# A nanobody against a helical face of a YolD-like protein

A phenylalanine stood out from one helix of the target, a YolD-like protein from Brevibacillus, with acidic residues on one side and tyrosines on the other. The starting binder was a nanobody modelled against this surface. All structures and outcomes here were computed, so they are plausible predictions that no experiment has checked.

Target sequence: MARESSQEAEYPAAGSMAAFVERPVVAEDDFGEMCFRIYDSTQYSYPIHIKWFEKAAGVYGTVNGAWGLVREIDVEHYSVKLVNQDDSRWIRVKDIVSVTK

Starting nanobody: QVQLQESGGGLVQPGGSLRLSCAASGFTLGNYLMRWYRQAPGEEREFVAFIFEKMNSINYADSVKGRFTISRDNGKNTLYLQMNSLKPEDTAVYFCVATLPGMRESWGQGTQVTVSS

Modelled complex:
Amino acid sequence: MARESSQEAEYPAAGSMAAFVERPVVAEDDFGEMCFRIYDSTQYSYPIHIKWFEKAAGVYGTVNGAWGLVREIDVEHYSVKLVNQDDSRWIRVKDIVSVTK
Amino acid sequence: QVQLQESGGGLVQPGGSLRLSCAASGFTLGNYLMRWYRQAPGEEREFVAFIFEKMNSINYADSVKGRFTISRDNGKNTLYLQMNSLKPEDTAVYFCVATLPGMRESWGQGTQVTVSS
Repeated sequence: MARESSQEAEYPAAGSMAAFVERPVVAEDDFGEMCFRIYDSTQYSYPIHIKWFEKAAGVYGTVNGAWGLVREIDVEHYSVKLVNQDDSRWIRVKDIVSVTK
Repeated sequence: QVQLQESGGGLVQPGGSLRLSCAASGFTLGNYLMRWYRQAPGEEREFVAFIFEKMNSINYADSVKGRFTISRDNGKNTLYLQMNSLKPEDTAVYFCVATLPGMRESWGQGTQVTVSS
């Protein structure tokens, strides 16, 4: 069942019940551009904002986001390491839903 | 100056094959996102495939998966699209596209592919 839940609309931010959504669809062309933007950021050391899907149950999960620098790209496991002052985490490229600067 | 020159298009029967080439100059194509698009008469441009080897990333539009293969030869600075099992709906002008720093795009002039009996 689609969770079009208009989750973009109403839920409070921190401490809220994050919207519980199905994995967003990323157009194949947009996926290539996201990969390029990540790589470009590593070459010129500028921060980017990455949103990614985290699976919770079945096909549902949450979309999370963070600003940071990509410090490592693991081509073998197809993952990127996003780092900021608060956190350091690996994000699988297949879970990324947007990259903006 | 960045330039892209496509070649290899032509007339082919359904079920046939063609290999498109895109010679790049003014940049090293292996450093950038390289894409193929196509446009049929009266239609919008449609994504076909991309290759971005710096992130070991290759993908295809669903309509061409299993039939088309994108590749490159860095020694010749040339991008390829091997098109097999061609169908009339593949008839279009095919464009080579490079994504350059700042997300700027450079487009080739296009090469016509016609699949018809």

Residues are numbered sequentially along each chain, without an antibody numbering scheme. Each trial altered the best design so far, called the reference, which was initially the starting nanobody.

## The target's Phe36 and Glu28

Isoleucine in place of the binder's Thr99, in CDR3, was predicted to hurt binding badly. The threonine had rested against the target's Phe36, and the variant had no reliable pose. Isoleucine might seem a natural partner for an aromatic ring, but its extra bulk or missing hydroxyl may have been costly.

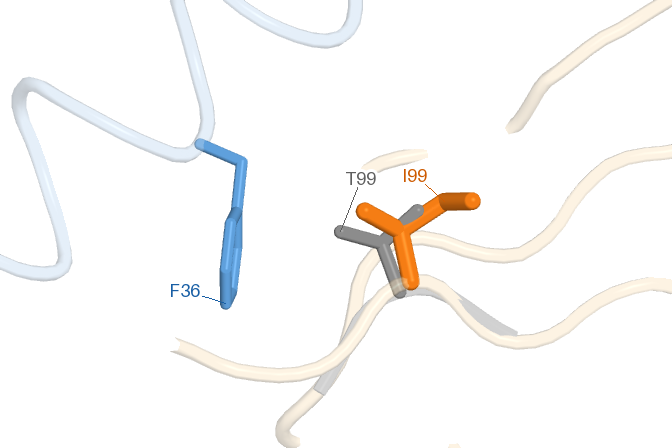
Isoleucine in place of Thr99, overlaid on the reference pose near the target's Phe36, with the old side chain gray, the new one orange and target residues blue. Throughout, dashed lines are the polar contacts of just the one model drawn; a bond that most other predictions lack is treated as absent in the text.

Compared with the reference, aspartate in place of the binder's Asn59 ranked far lower for predicted binding. This CDR2 asparagine had touched the target's Glu28. The variant could not be placed with confidence, plausibly because the two carboxylates would repel.

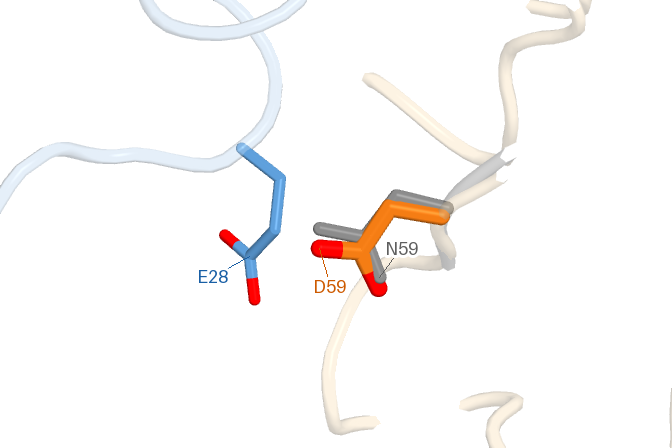
Aspartate in place of Asn59, beside the target's Glu28.

With glutamine in place of the binder's Leu33 and tyrosine in place of its Leu100, predicted affinity fell steeply. Leu33, in CDR1, had covered the target's Gly32, Glu33 and Phe36, while Leu100, in CDR3, only grazed Phe36. No dependable pose emerged, and either lost nonpolar contact or added bulk could have been responsible.

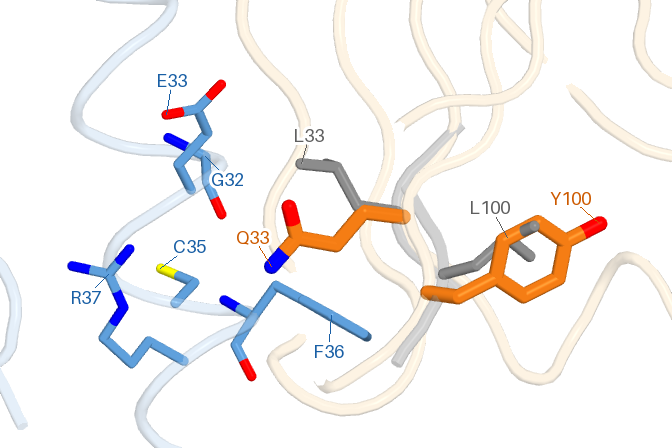
Glutamine in place of Leu33 and tyrosine in place of Leu100, overlaid on the reference pose near the target's Gly32, Glu33 and Phe36.

## CDR1 and CDR2 along the helix

Tyrosine in place of the binder's Met55 was predicted to weaken binding greatly. This CDR2 methionine had nestled among the target's Cys35, Ile38, Tyr39 and Ile73. The variant's position was uncertain, perhaps because a rigid ring could not follow a surface that suited a flexible chain.

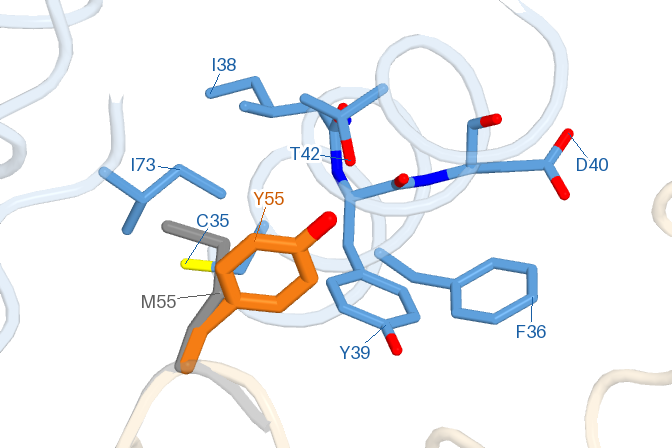
Tyrosine in place of Met55, overlaid on the reference pose among the target's Cys35, Ile38, Tyr39 and Ile73.

Leucine in place of the binder's Phe50 ranked below the reference for predicted binding. The CDR2 ring had lain over the target's Phe31 and Gly32, and the variant lacked a trustworthy pose. Glycine leaves the helix backbone exposed, and a flat ring probably covered it better than a branched chain.

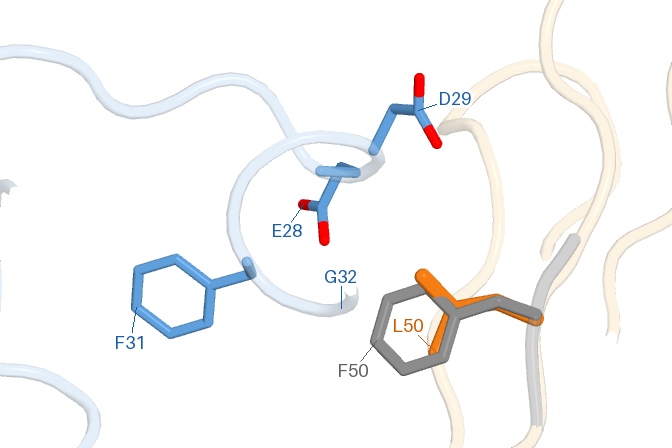
Leucine in place of Phe50, near the target's Phe31 and Gly32.

With aspartate in place of the binder's Tyr32 and histidine in place of its Leu33, modelled affinity dropped sharply. Both original residues had contacted the target's Phe36, and the variant found no convincing placement. The pair made CDR1 more polar and added negative charge near an acidic helix, either of which may have hurt.

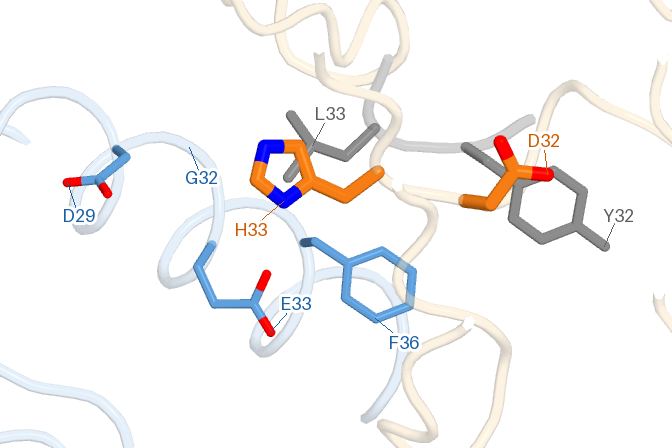
Aspartate in place of Tyr32 and histidine in place of Leu33, near the target's Asp29, Glu33 and Phe36.

Serine in place of the binder's Phe52, together with asparagine in place of its Gly102, was predicted to be very damaging. Phe52, in CDR2, had spanned the target's Cys35, Phe36 and Tyr39, whereas Gly102, in CDR3, only brushed the target's Asp40. The pose became unreliable. Losing the ring was a plausible cause, though replacing glycine could also have strained CDR3.

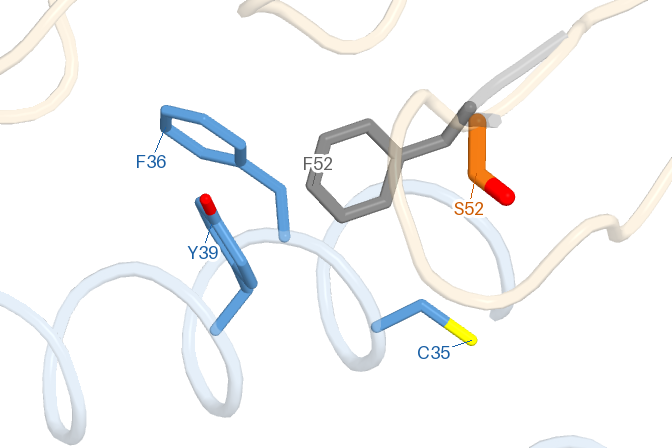
Serine in place of Phe52, overlaid on the reference pose near the target's Cys35, Phe36 and Tyr39.

Against the reference, alanine in place of the binder's Met55 ranked much lower for predicted binding. No secure pose was found, and a methyl group could hardly have filled the methionine's space between the target's Cys35 and Ile73. Together with the tyrosine result, this suggested a need for both reach and flexibility.

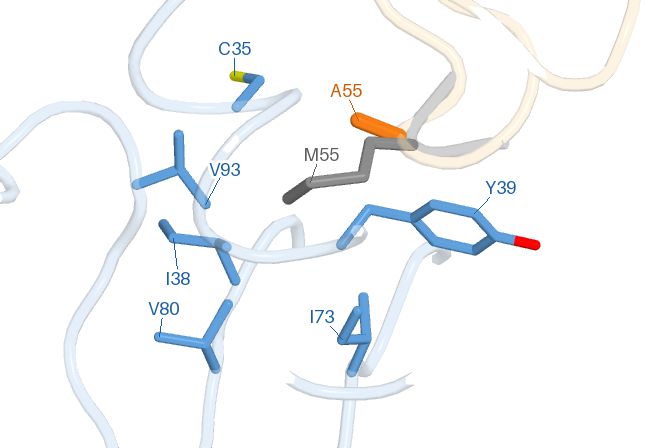
Alanine in place of Met55, overlaid on the reference pose among the target's Cys35, Ile38, Tyr39 and Ile73.

With lysine in place of the binder's Tyr32 and tyrosine in place of its Phe52, predicted affinity declined heavily. Both original rings had met the target's Phe36, and the variant's docking was uncertain. The lost ring at 32 or the added hydroxyl at 52 might have disturbed this nonpolar contact, but the trial could not separate them.

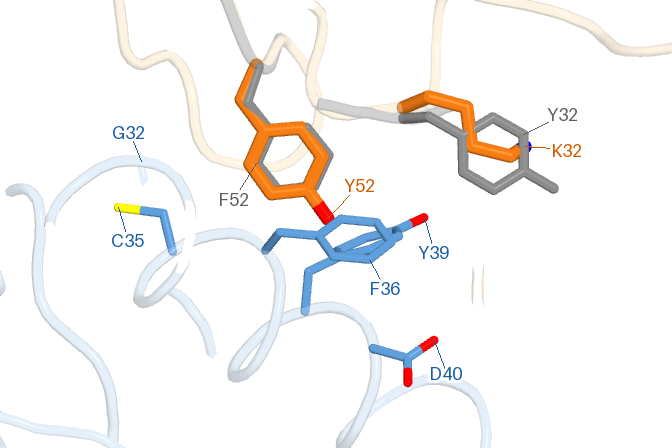
Lysine in place of Tyr32 and tyrosine in place of Phe52, overlaid on the reference pose near the target's Cys35, Phe36 and Tyr39.

Isoleucine in place of the binder's Leu33, with leucine in place of its Arg35, was predicted to impair binding severely. The CDR1 arginine had formed salt bridges with the target's Asp29 and Glu33, which leucine cannot do. No credible pose remained, although the altered branching at 33 may have contributed as well.

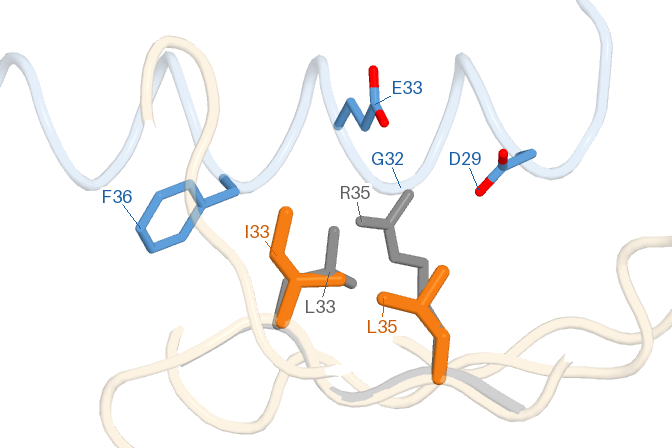
Isoleucine in place of Leu33 and leucine in place of Arg35, overlaid on the reference pose near the target's Asp29, Glu33 and Phe36.

The variant with isoleucine in place of the binder's Phe50 and leucine in place of its Asn56 ranked lower than the reference for predicted binding. Its pose was doubtful. The result fitted a preference for a ring over the target's Phe31 and Gly32, but replacing Asn56, which had touched the target's Val75, confounded that reading.

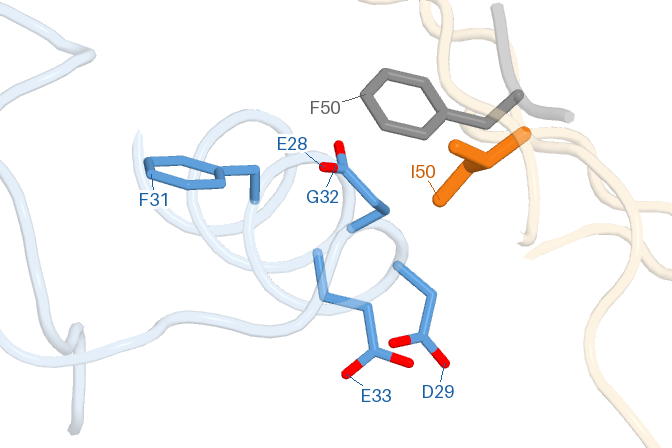
Isoleucine in place of Phe50, near the target's Phe31 and Gly32.

## CDR3 and CDR1 around the target's Phe36

With glycine in place of the binder's Leu100, predicted affinity improved greatly, and this variant became the reference. Like the leucine, the glycine only skimmed the target's Phe36. Elsewhere, the binder's Pro101 gained contact with the target's Tyr44, the binder's Tyr32 eased away from Phe36, and its Met55 lost contact with the target's Tyr39. Glycine may have let CDR3 settle differently, although the contacts alone did not explain so large a gain.

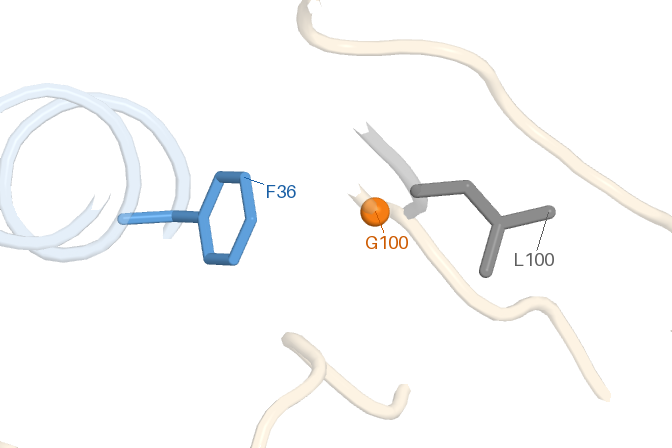
Glycine in place of Leu100, beside the target's Phe36.

Phenylalanine in place of the binder's Leu33 was predicted to hurt binding badly. The leucine had fitted against the target's Gly32, Glu33 and Phe36, and the variant could not be docked reliably. This change isolated position 33 and suggested that being nonpolar was not enough: shape probably mattered too.

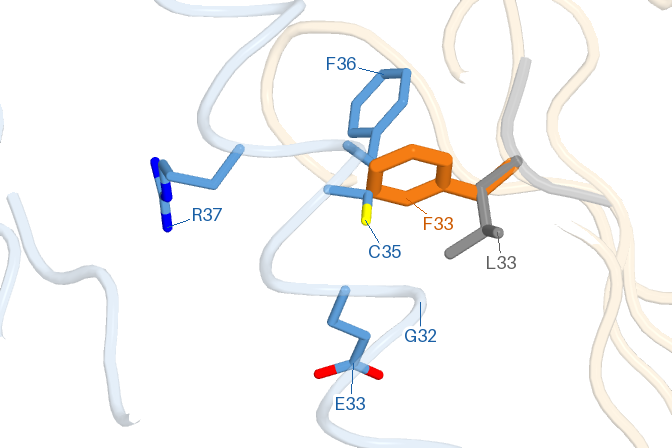
Phenylalanine in place of Leu33, overlaid on the reference pose near the target's Gly32, Glu33 and Phe36.

Measured against the reference, serines in place of the binder's Tyr32 and Leu33 ranked far lower for predicted binding. The pose was again uncertain. Tyr32 had been only a marginal neighbor of the target's Phe36 in this reference, so losing the leucine seemed the likelier cause, though neither serine was tested alone.

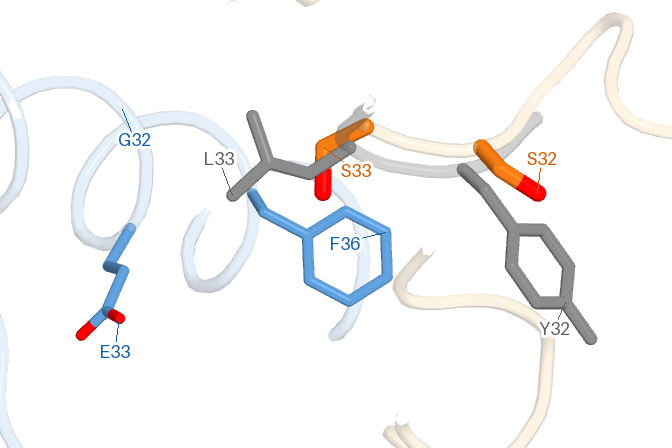
Serines in place of Tyr32 and Leu33, overlaid on the reference pose near the target's Gly32, Glu33 and Phe36.

## The target's Glu33 and Tyr78

With lysine in place of the binder's Arg35 and valine in place of its Ser57, predicted affinity rose, and both changes joined Gly100 in the reference. Lysine kept the salt bridge to the target's Glu33 but not the one to Asp29. Valine, in CDR2, traded a hydrogen bond to the target's Tyr78 for nonpolar contact, and the binder's Asn59 left the target's Glu28. Either change, or both, could have produced the gain.

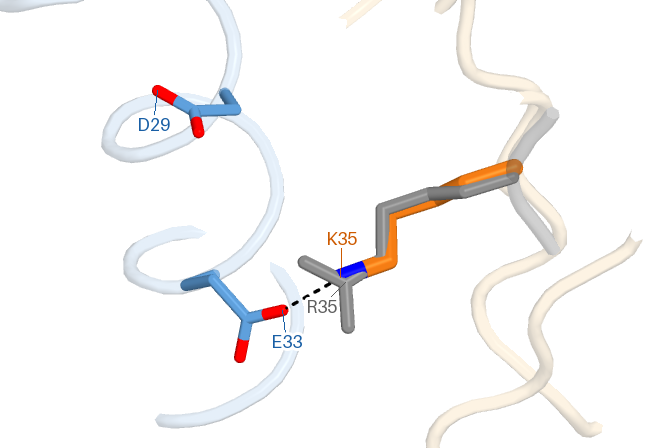
Lysine in place of Arg35, near the target's Asp29 and Glu33.

Tryptophan in place of the binder's Phe52 was predicted to weaken binding. The nanobody adopted a different pose, in which the new ring still met the target's Cys35 but exchanged Phe36 and Tyr39 for Tyr78 and Val93. The larger ring apparently did not fit the phenylalanine's niche.

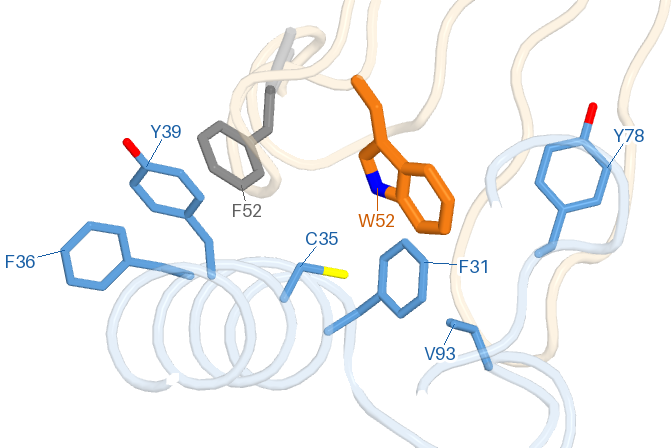
Tryptophan in place of Phe52, with the target's Cys35, Phe36, Tyr39, Tyr78 and Val93.

The variant with threonine in place of the binder's Lys35 and glutamine in place of its Thr99 ranked far below the reference for predicted binding. In the reference, Lys35 had paired with the target's Glu33, while Thr99 hydrogen-bonded to that same glutamate and touched the target's Phe36. No reliable pose survived, perhaps because both partners of Glu33 were altered at once.

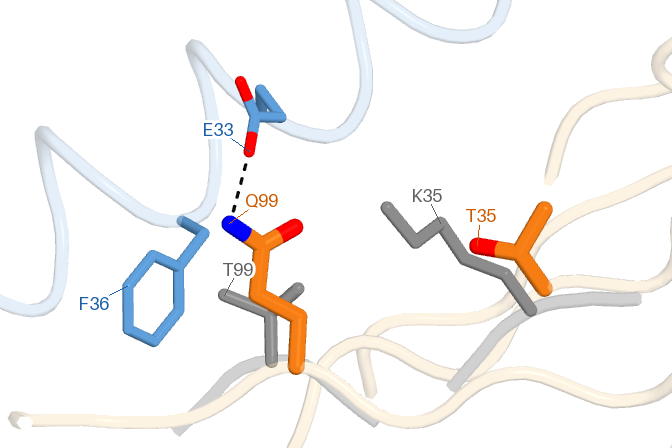
Threonine in place of Lys35 and glutamine in place of Thr99, near the target's Glu33 and Phe36.

## The interface as a whole

The best design carried Lys35, Val57 and Gly100. Its predicted binding was far better than that of the starting nanobody, and its interface was modelled with confidence.

Final nanobody: QVQLQESGGGLVQPGGSLRLSCAASGFTLGNYLMKWYRQAPGEEREFVAFIFEKMNVINYADSVKGRFTISRDNGKNTLYLQMNSLKPEDTAVYFCVATGPGMRESWGQGTQVTVSS

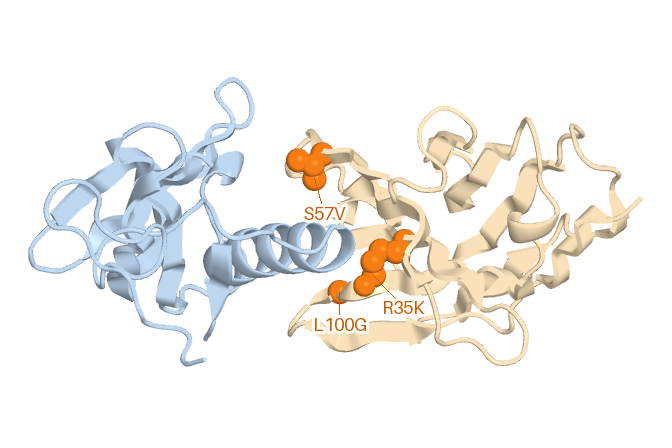
The final complex, with the target pale blue, the binder pale orange and the side chains that differ from the start as orange spheres.

The predictions favored closely fitted nonpolar side chains along the target's helix. The binder's Leu33 and Phe52 met the target's Phe36, with the binder's Thr99 and Met103 alongside, although Met103 was never varied. A flat ring at binder position 50 suited the target's Phe31 and Gly32, and a flexible methionine at 55 suited the target's Cys35 and Ile73.

They also favored a positive charge at binder position 35 and a small hydroxyl side chain at 99, both facing the target's Glu33, with glycine at 100. Lysine at 35 and valine at 57, against the target's Tyr78, were supported only as a pair. The predictions argued against a new acid beside the target's Glu28, bulkier side chains at binder positions 33, 52, 55 and 99, and giving up the ring at 50 or the reach of methionine at 55.